# A nanobody against a Dolosigranulum pigrum helix-turn-helix regulator

The starting design was a 113-residue nanobody seated on a mostly helical face of its target, a helix-turn-helix transcriptional regulator from Dolosigranulum pigrum.

Target: MSVNKYIRCYRYLFSGNITLQTLADISHLSKYYISHSFKEEIGQSPIDYLNTQRIENAKILLESTNYSITEIARFTGFSSQSFFSQRFKEFIGQSPSHYRKQHVQSTSL

Starting nanobody: QVQLQESGGGLVQPGGSLRLSCAASGTGFDLSFFGWYRQAPGKERELVASINPAGNTLYAESVEGRFTISRDNVKNTLYLQMNSLKPEDTAMYYCRDFNDKSWGQGTQVTVSS

Predicted starting complex, target first:
Amino acid sequence: MSVNKYIRCYRYLFSGNITLQTLADISHLSKYYISHSFKEEIGQSPIDYLNTQRIENAKILLESTNYSITEIARFTGFSSQSFFSQRFKEFIGQSPSHYRKQHVQSTSL
Amino acid sequence: QVQLQESGGGLVQPGGSLRLSCAASGTGFDLSFFGWYRQAPGKERELVASINPAGNTLYAESVEGRFTISRDNVKNTLYLQMNSLKPEDTAMYYCRDFNDKSWGQGTQVTVSS
């Protein structure tokens, strides 16, 4: 399996609301093979990797801008602010709003 | 490993236009979130425009309606079209790859009569 096929799968994950089944259809590979091969090379499943990247980019926007939590959620690819806030808390350990406030306080010290 | 090179800055009169470019080398351009920042003398860098892999954009209030960020995934190039330029837009402009946390070296924009 060439590296280009993995890169192509990444593009589709980031470009819209797609599922592992969608990736399988586009790449002409089974869902099992995509997930397994991706995890062997990257250390995470395709969906876990996508969510990690979305949350890391959200951290940058929370730290660097005054965009609303709703705007950040949509911009980073989450379907709603509620779902974004839940996933962010699961990954980071605190809500997006609390994270933003703590970043300002950390800078002040 | 991504390297970024800004170009297109210069001296322009108020009301004028400039188009900045950010050429990226390396892999992963089409998967990256990008931003244009600016830093005026004596001020901190501020994020003025952002674009995600799907092409959706966000802008700082101070530039909305005047600046347009775009990307060309074939040429691996990020753009900032700046219209209706004002003296307060004078700054060093930087592109940034959010996923690789890389910065470019900057290109100077000076707006004066």
């Amino acid at each position: 399996m060439s590296v280009n096929k993995y890169i192509r799968c990444y593009r589709y994950l980031f470009s819209g609301n797609i599922t592992l089944q969608t990736l399988a259809d586009i790449s002409h590979l089974s869902k099992y093979y995509i997930s397994h091969s991706f995890k062997e090379e990257i250390g995470q499943s395709p969906i876990d990797y996508l969510n990690t990247q979305r949350i890391e980019n959200a951290k940058i926007l929370l730290e660097s801008t005054n965009y609303s939590i709703t705007e950040i959620a949509r911009f980073t690819g989450f379907s709603s602010q509620s779902f974004f806030s839940q996933r962010f808390k699961e990954f980071i350990g605190q809500s997006p709003s609390h994270y933003r406030k703590q970043h300002v306080q950390s800078t002040s010290l | 490993q991504v390297q970024l090179q800004e170009s297109g800055g210069g001296l322009v009169q108020p009301g004028g236009s400039l188009r900045l470019s950010c050429a990226a080398s390396g892999t992963g351009f089409d998967l990256s979130f990008f931003g244009w920042y600016r830093q005026a003398p004596g001020k901190e860098r501020e994020l003025v425009a952002s674009i995600n892999p799907a092409g959706n954009t966000l802008y700082a209030e101070s530039v909305e309606g005047r600046f347009t960020i775009s990307r060309d995934n074939v040429k691996n190039t990020l753009y900032l079209q700046m219209n209706s330029l004002k003296p307060e837009d004078t700054a060093m402009y930087y592109c940034r790859d959010f996923n690789d946390k890389s910065w470019g070296q900057g290109t100077q924009v000076t707006v004066s009569s």

All structures and binding effects here are model predictions, and experiments might disagree. Numbering is sequential along each chain, not by an antibody scheme.

In the binder's CDR1, Asp30 formed a salt bridge with target Arg11, Leu31 lay against target Tyr10 and Arg11, and Phe33 occupied the middle of the site. CDR2 gathered around target Phe75 and reached Phe14 and Ser15. Phe98 in CDR3 covered target Ile60 and Leu61. Each variant was built on the best design so far, the incumbent.

## Around target Phe75

F33R/L58D replaced Phe33, which touched target Asn57, Phe75 and Thr76, and Leu58, which touched target Tyr67 and Phe75. Versus the incumbent, this was probably the weaker binder. No reliable pose emerged, but two charges plausibly suited this largely nonpolar patch poorly.

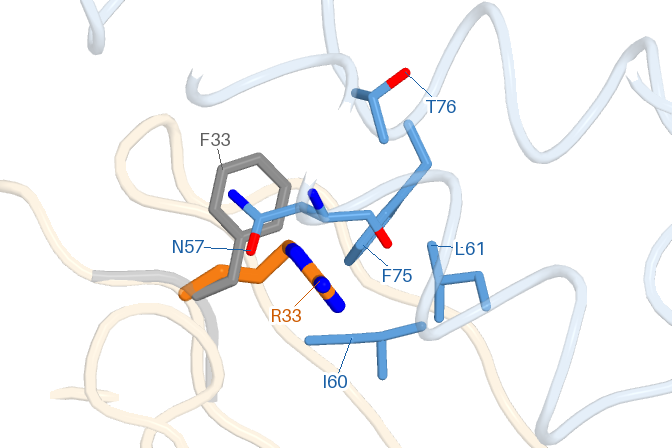
F33R overlaid on the earlier pose, with the old side chain gray, the new one orange, and target Asn57, Phe75 and Thr76 among the blue residues. Only one of the repeated predictions is pictured each time, with dashes for its possible hydrogen bonds; the text follows the consensus of the predictions, so the two can differ.

N52D/A54I/N99F changed Asn52, hydrogen-bonded to the backbone of target Phe75; Ala54, resting on target Ser15; and Asn99, grazing target Gln53 and Asn57. Predicted affinity declined. The placement was uncertain, although one possible cost was that aspartate cannot donate a side-chain hydrogen bond as asparagine can.

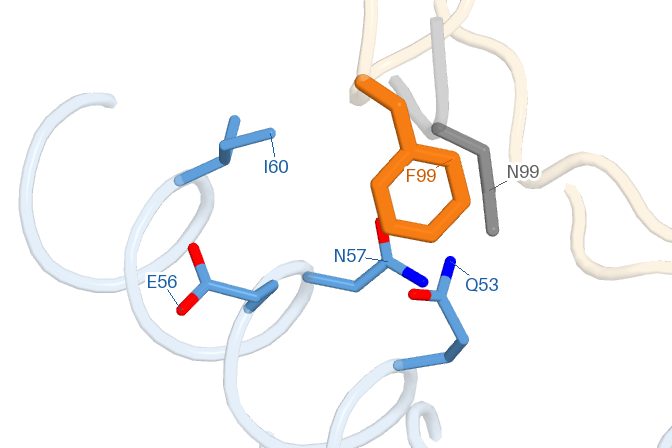
N99F overlaid on the earlier pose, near target Gln53, Glu56, Asn57 and Ile60.

G28L/F33Y gave a side chain to Gly28, which had no lasting contact, and a hydroxyl to Phe33, beside target Phe75. Binding was assessed as stronger in the model, and this became the incumbent. Leu28 reached target Ile7 and Ile42. Tyr33 kept the old ring's contacts, added target Phe14 and Gln53, and hydrogen-bonded to the Thr76 backbone. Either mutation could have supplied the gain.

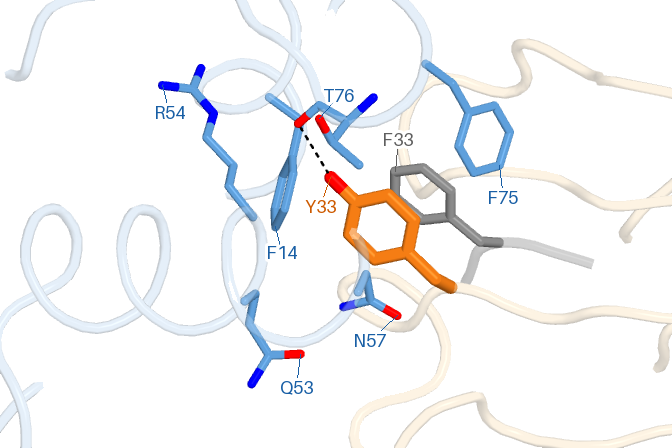
F33Y among target Phe14, Gln53, Asn57, Phe75 and Thr76.

L28V/Y33R/N56T shortened the leucine on target Ile7 and Ile42, replaced the central tyrosine, and altered Asn56, which skimmed target Phe75. With these mutations, the binder was expected to bind far less avidly. It had no dependable pose, as with the earlier Arg33 variant, suggesting that arginine substituted poorly for the ring.

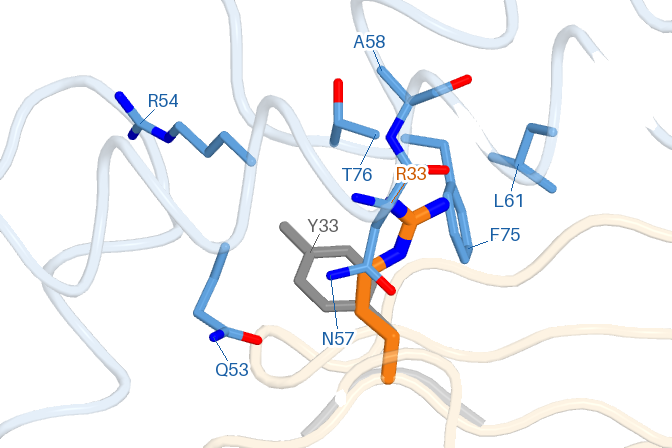
Y33R overlaid on the earlier pose, near target Gln53, Arg54, Asn57 and Phe75.

## The flanks at target Tyr67 and Tyr49

L58M/F98Y changed Leu58, then on target Tyr67, Glu71 and Phe75, and Phe98, on target Asn57, Ile60 and Leu61. Against the incumbent, it was predicted to be the stronger binder, and both mutations were kept. Met58 added target Leu61 and Ile72, while Tyr98 lay on target Glu56 and Asn57. Leu28 also gained target Val3, Phe38 and Tyr49, though some contacts elsewhere lapsed. Flexible methionine may have fitted its patch more fully, but its effect was not isolated.

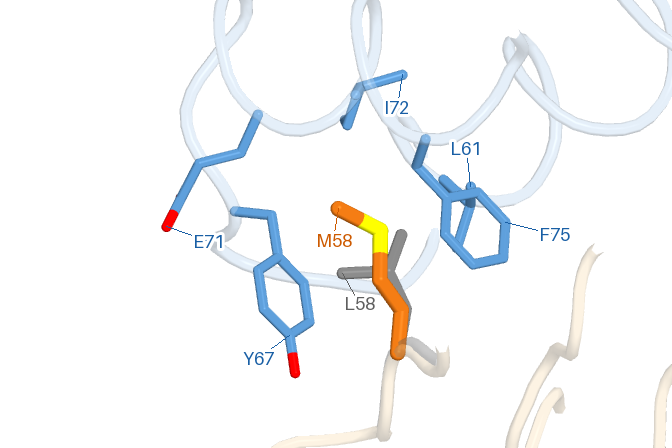
L58M, with the old binder overlaid on the new pose, among target Leu61, Tyr67, Ile72 and Phe75.

L31I/S32N/Y98L altered Leu31, on target Ile7, Tyr10, Arg11 and Phe14; Ser32, hydrogen-bonded to target Tyr49; and Tyr98, on target Glu56 and Asn57. Computed affinity improved, and all three were carried forward. Ile31 sat among target Tyr10, Phe14, Phe38 and Tyr49, retaining a backbone hydrogen bond to Gln53. Asn32 kept the bond to target Tyr49, binder Asn99 added another, and Leu98 met target Ile60. A better fit against the aromatic cluster was one plausible cause.

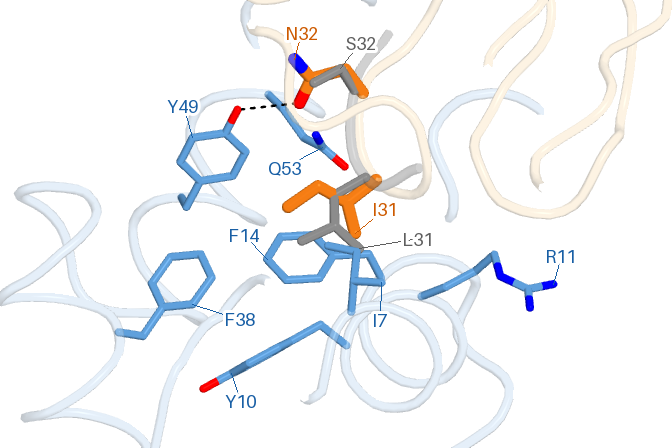
L31I/S32N beside target Tyr10, Phe14, Phe38, Tyr49 and Gln53.

## The helix bearing target Asn57 and Ile60

L28W/Y33L/L98Y replaced Leu28, on target Ile42 and Tyr49; Tyr33, on target Gln53, Asn57 and Phe75; and Leu98, on target Ile60. Modelled binding was far weaker than the incumbent's. The nanobody shifted, putting Trp28 on target Arg11, Leu33 on target Asn57 and Leu61, and Tyr98 on target Leu61, Ser64 and Thr65. Since an earlier incumbent carried Tyr98, the bulky tryptophan or lost central ring seemed likelier causes.

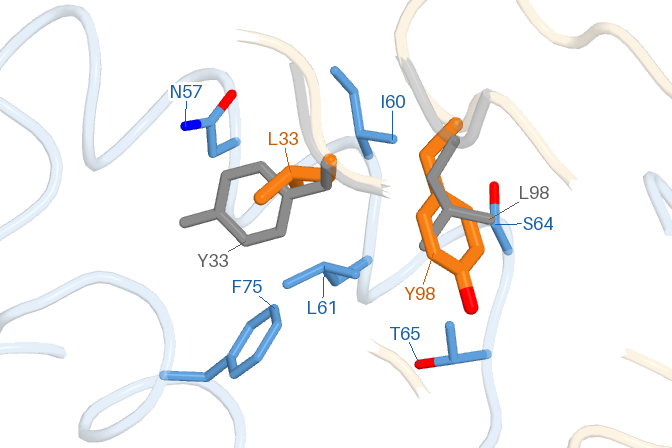
Y33L/L98Y, with the old binder overlaid on the new pose, near target Asn57, Leu61, Ser64 and Thr65.

Y33N/L98T put small polar residues where Tyr33 met target Phe75 and Leu98 met target Ile60. The prediction was for much less avid binding. In a displaced pose, Asn33 touched target Phe14 and Thr98 touched target Asn57. Both probably offered too little nonpolar surface.

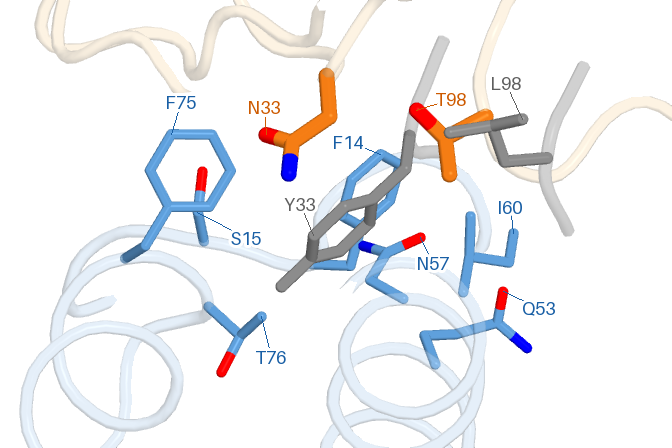
Y33N/L98T with target Phe14, Asn57, Ile60 and Phe75.

## CDR1 and CDR2, from target Arg11 to Tyr67

D30E/M58L lengthened the acid paired with target Arg11 and restored leucine where Met58 touched target Leu61, Tyr67, Glu71, Ile72 and Phe75. The variant was predicted to bind about as well as the incumbent, which stayed. Glu30 preserved the salt bridge, while Leu58 lost target Glu71 and Ile72. Both conservative swaps seemed tolerable, unless their effects cancelled.

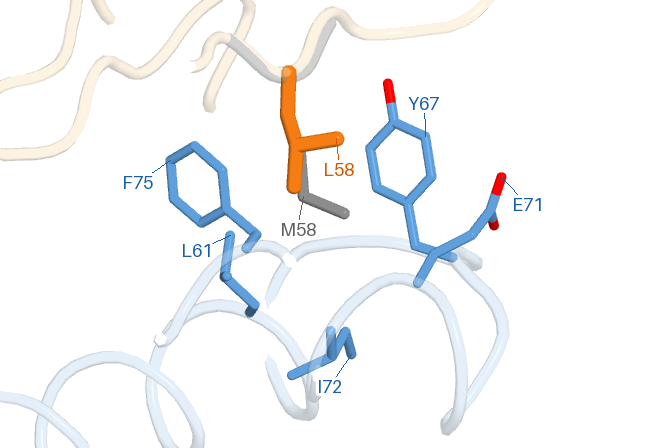
M58L among target Leu61, Tyr67, Glu71, Ile72 and Phe75.

D30P/Y33F/N52H removed the acid facing target Arg11, the hydroxyl of the central ring, and the amide bonded to the target Phe75 backbone. Predicted affinity fell sharply. No trustworthy pose was available to explain this, though giving up two polar anchors could have been costly.

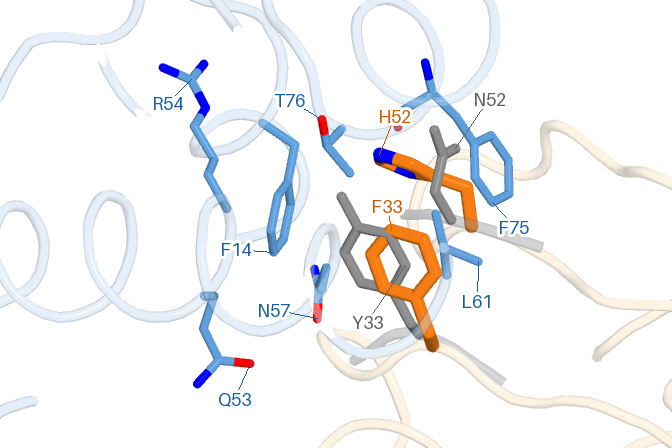
Y33F/N52H near target Gln53, Asn57, Phe75 and Thr76.

N32W/A54N enlarged Asn32, bonded to target Tyr49, and Ala54, on target Ser15. Binding was computed to be far weaker than the incumbent's. The binder moved, with Trp32 on target Arg11 and Tyr12 and Asn54 just brushing target Asn17. Tryptophan may have been too large for the original site.

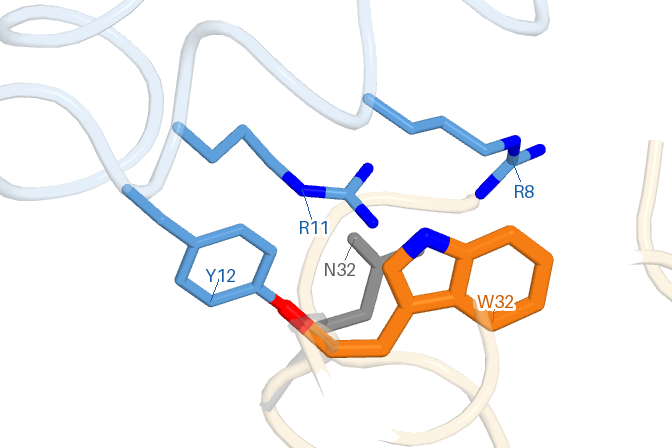
N32W, with the old binder overlaid on the new pose, beside target Arg8, Arg11 and Tyr12.

Y33H/T57S changed Tyr33, on target Gln53, Asn57 and Phe75, and Thr57, which scarcely reached target Phe75. The model suggested less avid binding. His33 kept target Asn57 and Phe75 but lost Gln53, Ser57 remained peripheral, and a shift took Leu28 off target Ile42. The smaller, more polar ring may have been only a partial substitute.

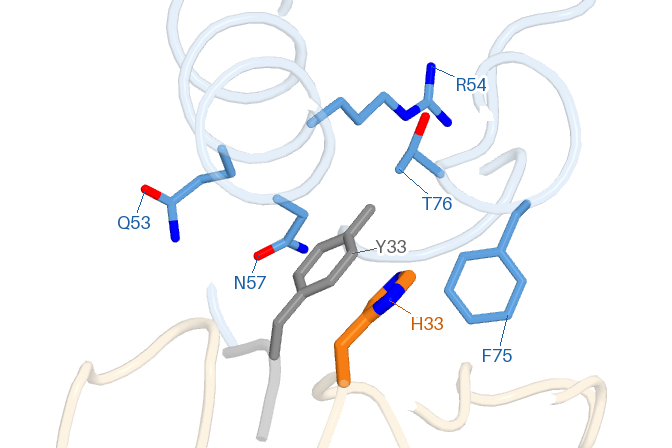
Y33H beside target Gln53, Asn57 and Phe75.

D30E/N32S/Y33P altered the binder's partners for target Arg11, Tyr49 and Phe75, respectively. Versus the incumbent, it was predicted to be much the weaker binder. Glu30 held the salt bridge, Ser32 lost the hydrogen bond, and Pro33 rested only on target Gln53. Glu30 and Ser32 had been tolerated before, so suspicion fell on proline, which lacks an aromatic ring and constrains the backbone.

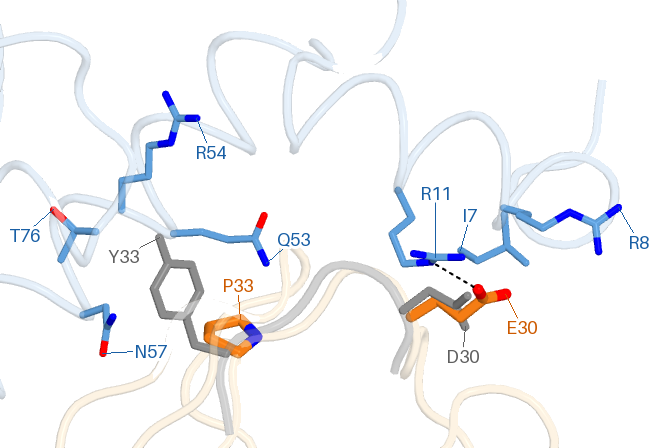
D30E/Y33P with target Ile7, Arg11, Gln53 and Asn57.

D30E/N32R/N56I changed Asp30, paired with target Arg11; Asn32, bonded to target Tyr49; and Asn56, by then resting on target Phe75. Modelled affinity dropped steeply. In a shifted pose, Glu30 paired with target Arg8, Arg32 hardly reached target Tyr49, and Ile56 stayed on target Phe75. Ile31 lost its backbone bond to target Gln53, perhaps because the long arginine displaced the loop.

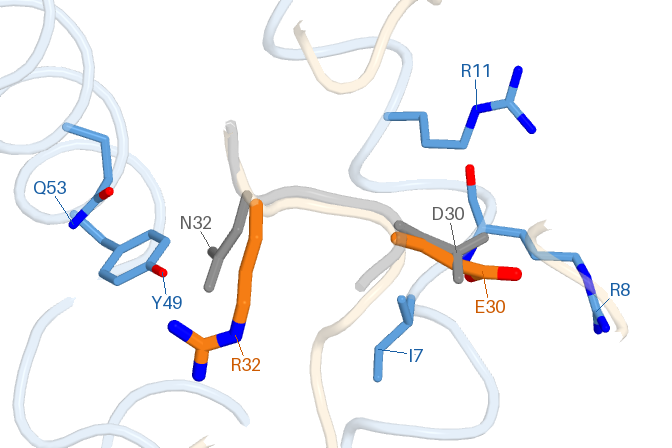
D30E/N32R near target Arg8, Arg11, Tyr49 and Gln53.

N32K/Y33F replaced the amide bonded to target Tyr49 and removed the hydroxyl from the ring on target Gln53, Asn57 and Phe75. Its predicted binding was far below the incumbent's. Yet Lys32 kept the hydrogen bond, and Phe33 added target Phe14, Arg54 and Thr76, so the local contacts did not explain the result. Losses elsewhere, including Ile31 against target Phe14 and Asn99's bond to target Tyr49, may have mattered.

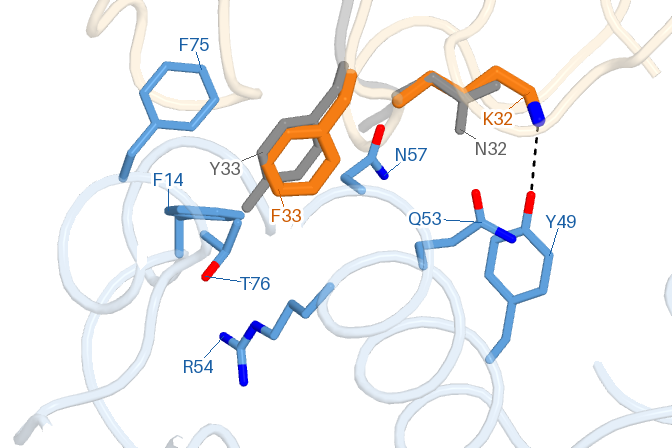
N32K/Y33F among target Phe14, Tyr49, Gln53, Asn57 and Phe75.

L28K/N32V/M58Y changed Leu28, on target Ile42 and Tyr49; Asn32, bonded to that tyrosine; and Met58, in the patch around target Tyr67. The binder was expected to hold on far less avidly. No pose was convincing, leaving a charge on nonpolar surface, a lost hydrogen bond and crowding as possible causes.

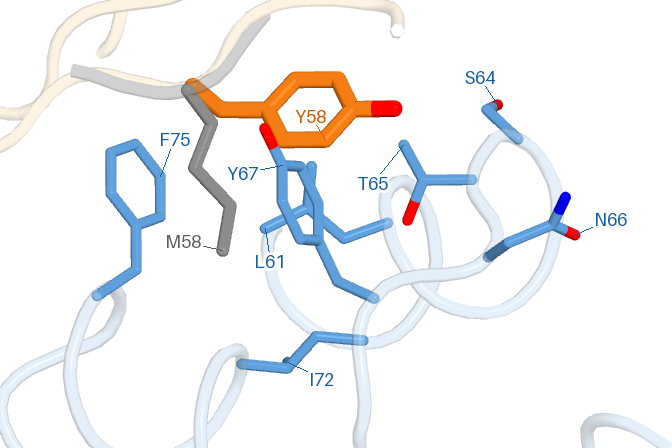
M58Y overlaid on the earlier pose, near target Leu61, Tyr67, Ile72 and Phe75.

## The whole interface

The best design carried G28L/L31I/S32N/F33Y/L58M/F98L and was predicted to bind far better than the start.

Its sequence: QVQLQESGGGLVQPGGSLRLSCAASGTLFDINYFGWYRQAPGKERELVASINPAGNTMYAESVEGRFTISRDNVKNTLYLQMNSLKPEDTAMYYCRDLNDKSWGQGTQVTVSS

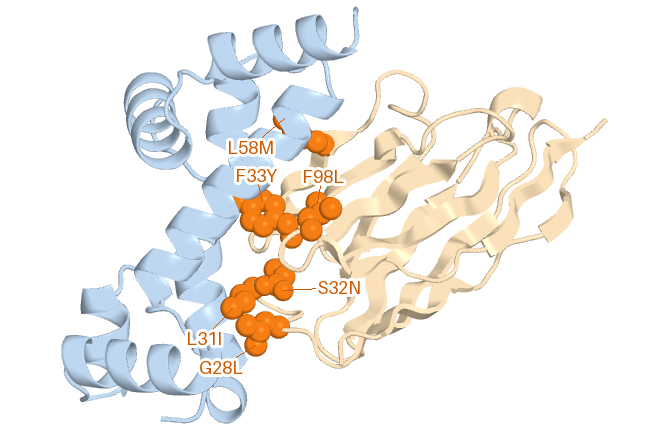
The final complex, with the target pale blue, the binder pale orange, and side chains that differ from the start as orange spheres.

Because mutations came in groups, the preferences at single positions remain inferences. The predictions favored tyrosine at binder position 33, against target Gln53, Asn57 and Phe75. They favored aliphatic side chains around it: Leu28 on target Ile42, Ile31 in the aromatic cluster, Leu98 on target Ile60, and methionine or leucine at 58 beside target Tyr67. The favored polar anchors were an acid at 30 for target Arg11, a compact neutral hydrogen-bonding residue at 32 for target Tyr49, and Asn52 for the target Phe75 backbone.

The predictions disfavored variants with charges at 28 or 58, large or positive residues at 32, or arginine, leucine, asparagine, histidine or proline at 33. They also favored keeping CDR1 seated, since every variant that shifted the pose fared worse despite its new contacts.